# Designing an antibody Fv against an Escherichia coli DUF4754 family protein

Target sequence: MTRNYKEIVNQIIKAYSHRIAKLPEFIRIMETHSLMQGLNGLALAALAANDIDATIEINNLLLDIEKGGNIEPYNLEAA

Starting Fv, numbered sequentially along each chain: VH: QVQLQESGPGLVKPSETLSLTCTVSGGSISSYRWTWIRQPPGKGLEWIGYIRRGGSTYYNPSLKSRVTISVDTSKSQFSLKLSSVTAADTAVYYCATWLSRTESGRKWTSVWGHGTTVTVSS VL: DIQMTQSPSSVSASVGDRVTITCRASQGIQILLAWYQQKPGKAPKLLIYAANILQSGVPSRFSGSGSGTDFTLTISSLQPEDFATYYCQQMKVFPLTFGQGTKVEIK

Backbone model:
């Protein structure tokens, strides 16, 4: 996945993290659905652009989020 | 290159726990998603579950919480436990992983162990 | 759960024949579909990922197509080493389900 997609994913995650920072856990579930909708939109955009690597990687992230995995930004300093 | 090898008892008695280990070589166990898949004799492939970096697990609902997958990073191993086995659990058991371009250093790929046969019998 | 349905369950074919196998998902999976070849006594081998991308070392007679719910694996000219069982797998939603398999046999 290219650096541009990683940066966009990281901005989406940052916005999510700011929204949930002071929320009760029960309300955070609703924000997780919003996060997943944003990432799904990005995956569909990557597919429309024929960026197969980004399509697969963003969908793998969605799989992890769906099952309650940790939501961490990409490390952009590698490479 | 990442290589996987299953090990464990080939014969398990009904009602006992099936326990298998997958040994990972040629890569870091902490870097990937680790999966168990099985295939009953003459039948198709069934996805059992996986464990990701960080220890979160996801299991096929069809196995109704009989499954535990865990990882031991110090031994470069991950394991499958399937409790309360019956003859229906007789199968070849595979461990596998799916590697991204970043993880494999090239194209997306999957890596499978050779499989180990487990028979559930008195 | 997303159910993956393969057609046909088996096919009898001769060397040189064109073989087509279909896989249908019960829900949309975009292009997140893999095809595997399995020979008796061996682990499955990845042939195609992302619906139509050949894995390294896979002969060009194999091709994949489709998106959404309907997918096809095609072998343009069957070779003796292609007699095997073929599986599709969806990679969109847990559990990551397989099709029931298609056995390609010598006629």
């Amino acid at each position: 996945m290219t650096r541009n997609y990683k940066e966009i994913v990281n901005q989406i995650i940052k916005a999510y993290s700011h929204r949930i920072a002071k929320l009760p856990e029960f309300i955070r579930i609703m924000e997780t659905h919003s996060l997943m909708q944003g990432l799904n939109g990005l995956a569909l955009a990557a597919l429309a652009a024929n960026d197969i690597d980004a399509t697969i990687e963003i969908n793998n992230l969605l799989l992890d989020i769906e099952k309650g995995g940790n939501i961490e930004p990409y490390n952009l300093e590698a490479a | 290159q990442v290589q996987l090898q299953e090990s464990g008892p080939g014969l398990v008695k009904p009602s006992e726990t099936l326990s298998l280990t997958c040994t990972v070589s040629g890569g870091s166990i902490s870097s990937y998603r680790w999966t168990w898949i099985r295939q009953p004799p003459g039948k198709g492939l069934e996805w059992i579950g996986y464990i990701r970096r960080g220890g979160s697990t996801y299991y096929n609902p069809s196995l109704k919480s009989r499954v535990t997958i865990s990882v031991d990073t110090s031994k470069s191993q991950f394991s499958l436990k399937l409790s309360s086995v019956t003859a229906a659990d007789t199968a070849v058991y595979y461990c596998a992983t799916w590697l991204s371009r970043t993880e494999s250093g090239r194209k997306w790929t999957s890596v499978w162990g050779h499989g180990t046969t487990v028979t559930v019998s008195s | 759960d997303i159910q993956m349905t393969q057609s046909p369950s088996s096919v009898s074919a001769s060397v040189g024949d064109r073989v087509t196998i279909t896989c249908r998902a019960s829900q949309g999976i975009q292009i997140l579909l893999a095809w595997y070849q399995q020979k008796p006594g061996k682990a499955p081998k990845l042939l195609i990922y992302a619906a139509n991308i050949l894995q390294s070392g896979v002969p060009s007679r194999f091709s994949g197509s489709g998106s959404g719910t309907d997918f096809t694996l095609t072998i343009s000219s069957l070779q003796p080493e292609d007699f095997a069982t073929y599986y599709c797998q969806q990679m969109k939603v847990f559990p990551l389900t397989f099709g029931q398999g298609t056995k390609v046999e010598i006629k």

All structures and outcomes here are model predictions, not experimental results.

## The heavy-chain loops and CDR-L3

The first design combined heavy Y58M and heavy W108L, and the predicted verdict was worse binding. Heavy Y58 had hydrogen-bonded to the backbone of target D64 and rested against K67, while heavy W108 had covered target I56. The variant could not be placed with confidence. Losing the broad aromatic surfaces may have mattered, but the starting design remained the current lead without showing which loss was costlier.

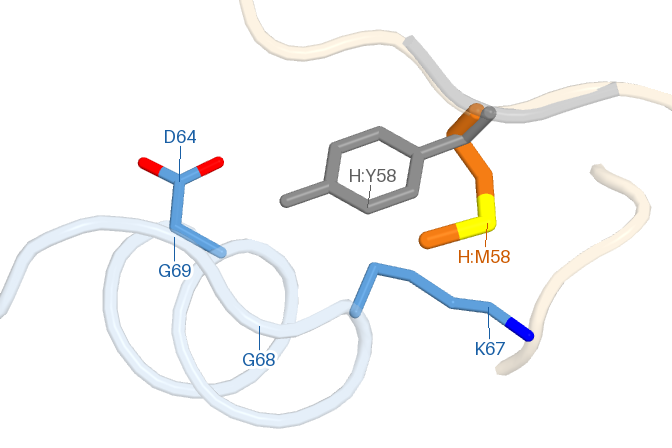
Heavy Y58M overlaid on the earlier pose near target D64 and K67, with the old side chain gray, the new one orange and target residues blue. In every panel, a dashed line is a polar contact in that particular model; the discussion ignores those that don't recur across predictions.

When introduced together, heavy R52Y and heavy S56Y were predicted to impair binding. In CDR-H2, R52 had formed a salt bridge with target D64, and S56 had only grazed target G69. No reliable pose emerged. Tyrosine cannot replace arginine's positive charge, which offered one plausible explanation.

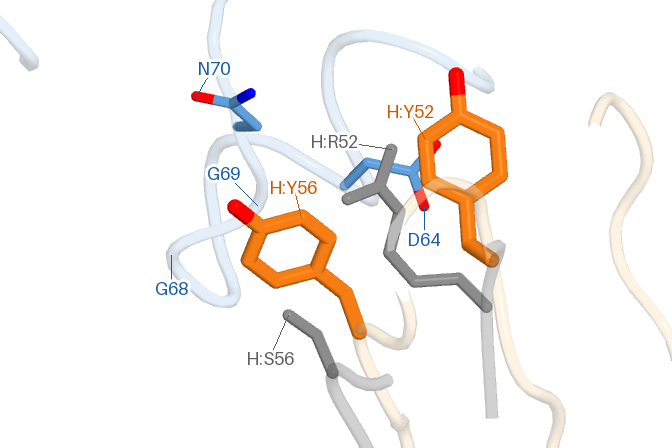
Heavy R52Y and S56Y near target D64, G69 and N70.

With heavy W98L and light F94L applied, predicted binding went up. Heavy 98 made no consistent target contact as either residue, and light L94 lay against target L63 and K67 just as phenylalanine had. Elsewhere, heavy Y58 gained packing against target D64, and heavy R101 gained a salt bridge to target E57. The mutated positions' own contacts did not explain the gain. This design became the current lead.

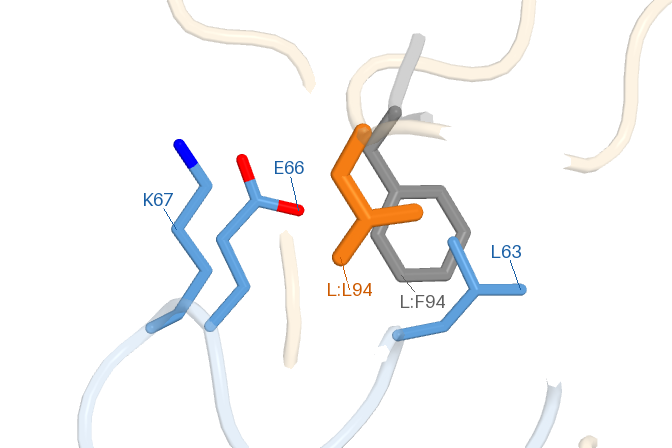
Light F94L beside target L63, E66 and K67.

## The helical face from N40 to D64

Edited by heavy L99N and light I31N, the Fv was expected to bind far less strongly. Heavy L99 had only brushed target I56 and N60, but light I31, in CDR-L1, had packed against target L47 and T55. The model found no dependable pose. Both mutations exchanged a hydrocarbon side chain for a polar amide, probably a poor match for these partly nonpolar surfaces.

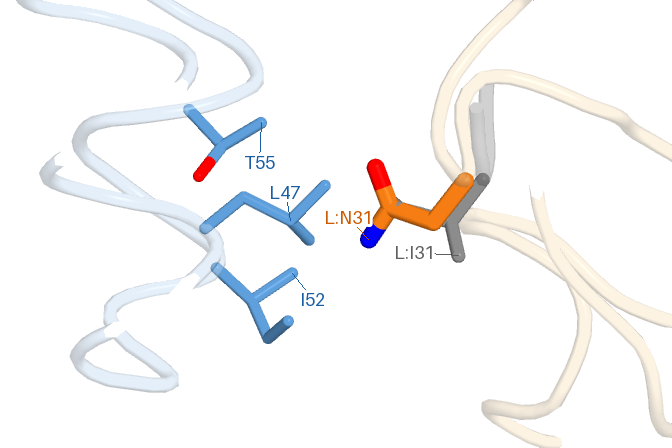
Light I31N near target L47, I52 and T55.

The short version for heavy R33L with light K92Q was that predicted binding was much worse. Heavy R33, in CDR-H1, had packed against and hydrogen-bonded to target N60, and light K92 had hydrogen-bonded to target N40 and N59. The variant's placement was uncertain. Leucine has no side-chain donor and glutamine is shorter than lysine and uncharged, so either could have disrupted these polar contacts.

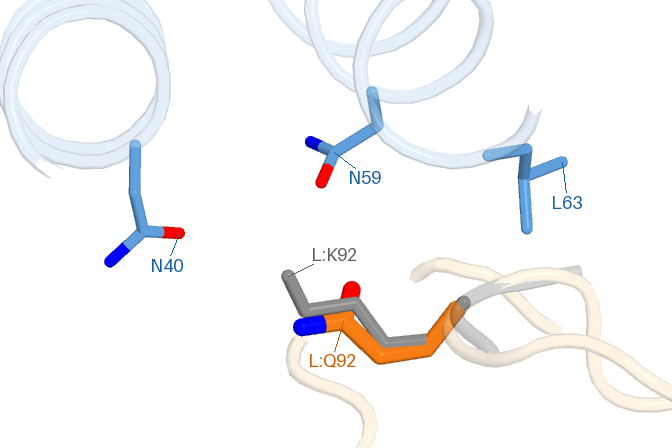
Light K92Q overlaid on the earlier pose near target N40, N59 and L63.

For heavy Y58K with heavy R101V, the computed verdict was roughly steady binding. Heavy K58 kept the contacts with target D64 and added a hydrogen bond to the E66 backbone, though it left K67. Heavy V101 gave up the salt bridge to target E57, while heavy W108 gained packing against target D53. Gains may have offset losses, and the current lead was retained.

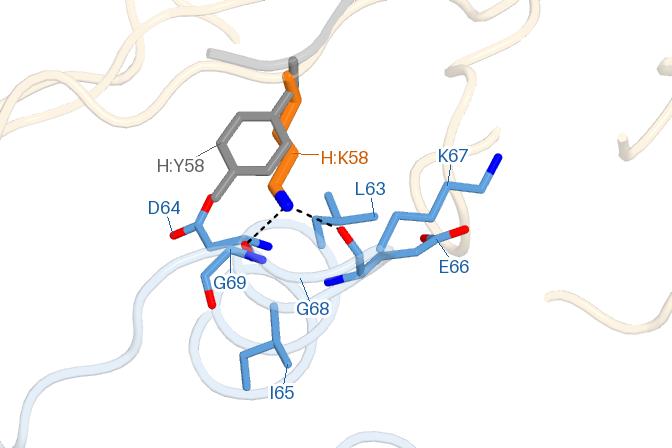
Heavy Y58K beside target D64, E66 and K67.

Introducing light I31V and light L32I had little effect on predicted binding. Light V31 kept target L47 but lost T55, and light I32 kept target N59 but lost I56. The hydrogen bond from light Q30 to target N59 disappeared, while the backbone of light M91 formed one to that residue and heavy R101 packed against target D53. These conservative hydrophobic changes appeared tolerable but were not carried forward.

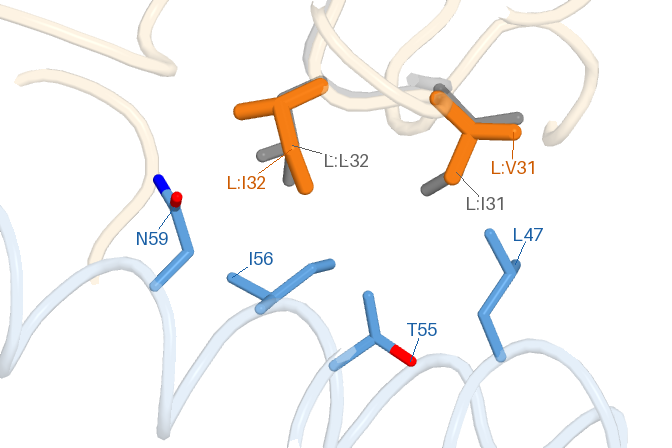
Light L32I and I31V facing target L47, T55, I56 and N59.

Applying heavy R33Y and heavy Y58E sent predicted binding sharply down. Heavy R33 had engaged target N60, and heavy Y58 had lain across target D64 and K67. No trustworthy pose remained. Glutamate would put a negative charge beside target D64, where lysine had been accepted. This was also another poor result without heavy R33, although neither design isolated its role.

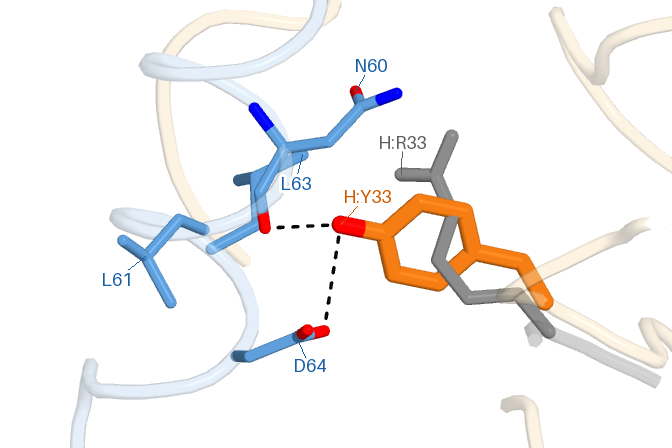
Heavy R33Y near target N60, L63 and D64.

With heavy R52K and heavy W108N, the Fv was predicted to bind much less strongly. Heavy R52 had held target D64 and the N70 backbone, while heavy W108 had hydrogen-bonded to target D53 and covered I56 and E57. The pose shifted: heavy K52 paired with target D53 instead, and heavy N108 merely skimmed target N50. The side chains of light Q30 and K92 lost their bonds to target N59, though the K92 backbone gained one. Keeping the charge at heavy 52 did not preserve the arrangement, which may need arginine's branched tip, tryptophan's large ring, or both.

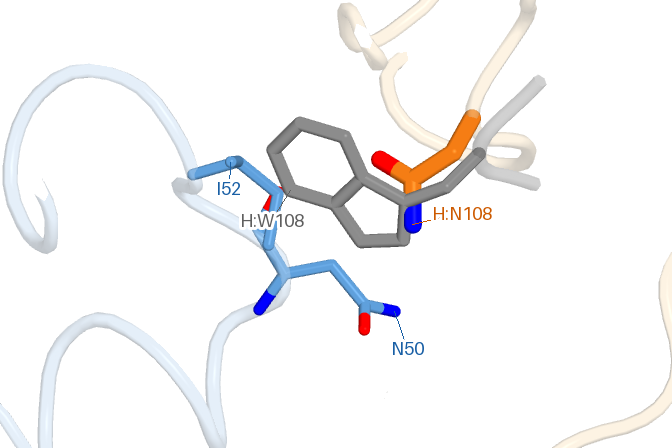
Heavy W108N near target N50 and I52, with the old binder overlaid on the new pose.

## The surroundings of I56 and N59

In brief, light M91Y with light K92R gave better predicted binding. In CDR-L3, M91 had scarcely reached target L63, whereas Y91 packed against target I56 and hydrogen-bonded to N59 through its backbone. Light R92 kept lysine's bonds to target N40 and N59 and added a backbone bond to N59. Heavy W108 gained packing on target D53, and light Q30 lost its bond to N59. Fuller cover of I56 and closer backbone contact plausibly both helped, and the pair entered the current lead.

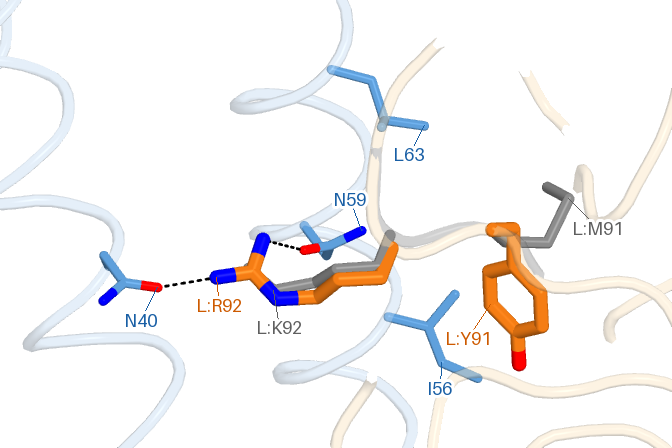
Light K92R and M91Y beside target N40, I56, N59 and L63.

The predicted verdict on heavy R101V with light A50E was far worse binding. Heavy R101 had formed salt bridges with target D53 and E57, and light A50, in CDR-L2, had sat at the margin of target I52 and I56. The complex could not be modelled confidently. Since R101V had been tolerated in another pairing, suspicion fell on placing a larger, charged residue beside those isoleucines.

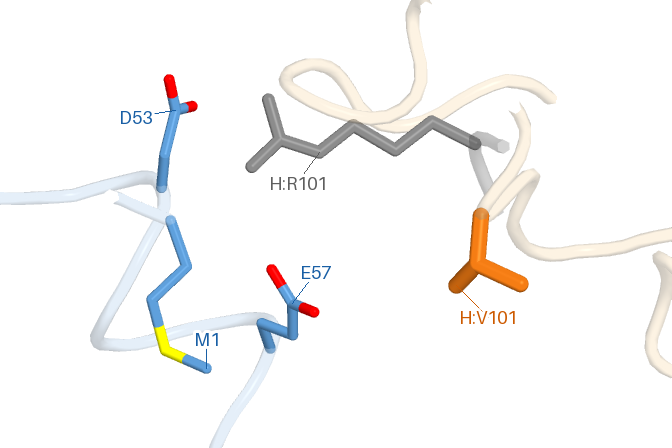
Heavy R101V overlaid on the earlier pose near target M1, D53 and E57.

Introducing light A50R and light Y91F severely impaired predicted binding, again leaving no reliable pose. Light Y91 had contacted target I56 and N59 through packing and a backbone bond, both of which phenylalanine could in principle retain. With either charge at light 50 now associated with a large drop, that position seemed to have little room beside target I52 and I56. A role for the lost tyrosine hydroxyl could not be excluded.

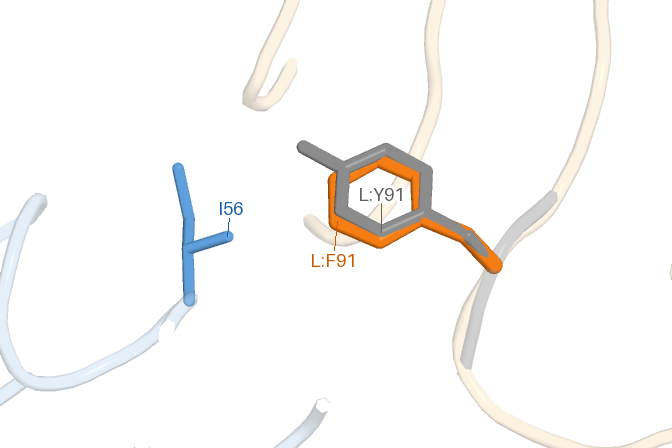
Light Y91F overlaid on the earlier pose beside target I56.

## CDR-L1 and the edges of the site

When heavy S56Y and light Q30I were applied, predicted binding rose. Heavy S56 had made no lasting contact, but tyrosine reached the target loop, packing against G69 and N70 and hydrogen-bonding to N70. Light Q30 had by then only glancing contacts with target N40, L44 and L47, and isoleucine settled against both leucines, a natural hydrophobic match. Light L94 traded packing on target K67 for a backbone bond to E66. Both mutations joined the current lead, suggesting that R52Y had been the liability in the earlier pairing with S56Y.

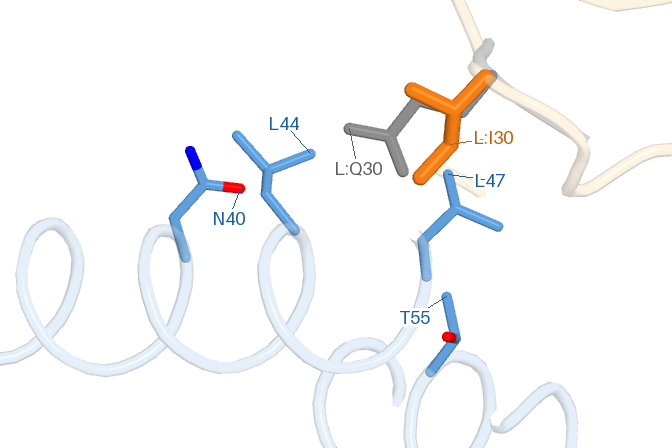
Light Q30I near target N40, L44 and L47.

Edited by heavy T102D and light L32F, the Fv was expected to bind about as strongly as the current lead. Heavy 102 had no steady contact either way. Light F32 kept target N59 but exchanged I56 for T55. Light I31 gained target I52, and the heavy L99 backbone bonded to target N60. However, heavy R33 lost its bond to the N60 backbone, and light I30 came off target L44 and L47. The larger ring seemed only to redistribute contacts, and neither mutation was kept.

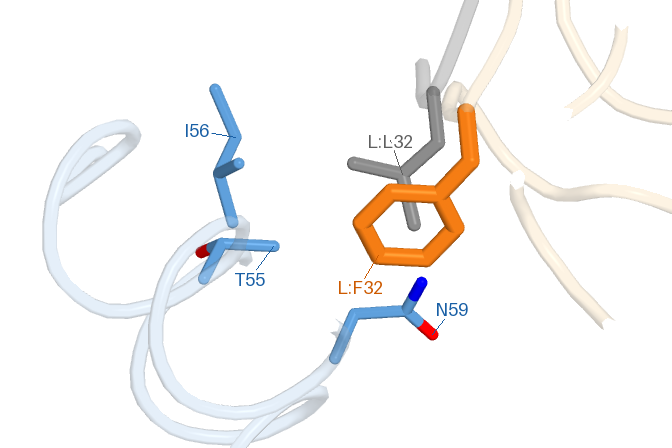
Light L32F facing target T55, I56 and N59.

For heavy R101M with light L32P, the forecast was much worse binding. Heavy R101 had contacted target D53 and E57, and light L32 had packed against target I56 and N59. No convincing pose was found. Methionine removed a salt bridge, but so had valine in a design that held level. Proline, which restricts the backbone and might distort CDR-L1, was the likelier cause.

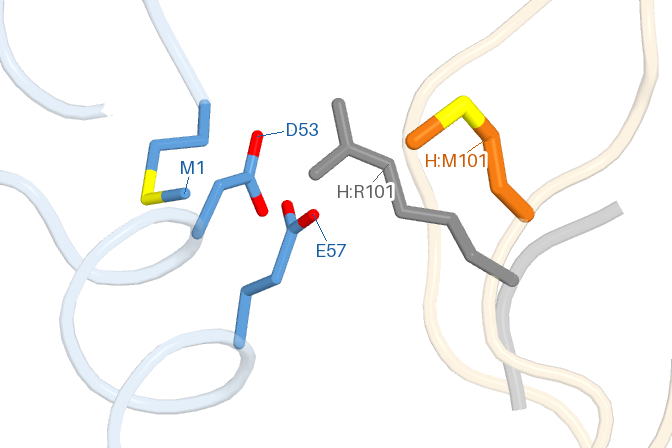
Heavy R101M overlaid on the earlier pose near target M1, D53 and E57.

## The whole interface

The best design carried heavy S56Y and W98L with light Q30I, M91Y, K92R and F94L. Its predicted binding was far better than the starting design's, with a moderately confident interface.

Final sequence: VH: QVQLQESGPGLVKPSETLSLTCTVSGGSISSYRWTWIRQPPGKGLEWIGYIRRGGYTYYNPSLKSRVTISVDTSKSQFSLKLSSVTAADTAVYYCATLLSRTESGRKWTSVWGHGTTVTVSS VL: DIQMTQSPSSVSASVGDRVTITCRASQGIIILLAWYQQKPGKAPKLLIYAANILQSGVPSRFSGSGSGTDFTLTISSLQPEDFATYYCQQYRVLPLTFGQGTKVEIK

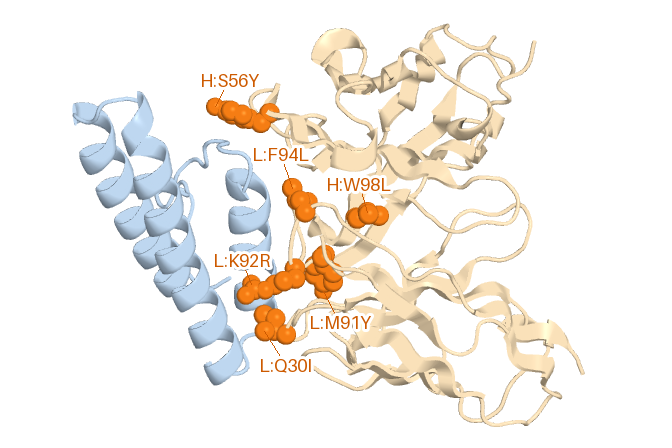
The final complex, with the target pale blue, the binder pale orange and side chains that differ from the start as orange spheres.

Although mutations were only tested in pairs, the predictions favored hydrophobic cover along the target's helical face: aliphatic residues at light 30 and 31 against L44 and L47, light I53 against I52, and light L32, Y49 and Y91 with heavy W108 around I56. Leucine at light 94 sufficed for target L63.

The polar part of the site favored long hydrogen-bond donors: light R92 for target N40 and N59, heavy R33 for N60 and D64, and heavy R52 for D64. Tyrosines at heavy 50, 56 and 58 engaged the target from D64 to N70. Heavy R101 complemented target D53 and E57 but appeared more negotiable.

The predictions argued against replacing heavy R33, R52 or W108, putting an acid at heavy 58, making light 31 polar, placing proline at light 32, or swapping the small alanine at light 50 for a large charged residue.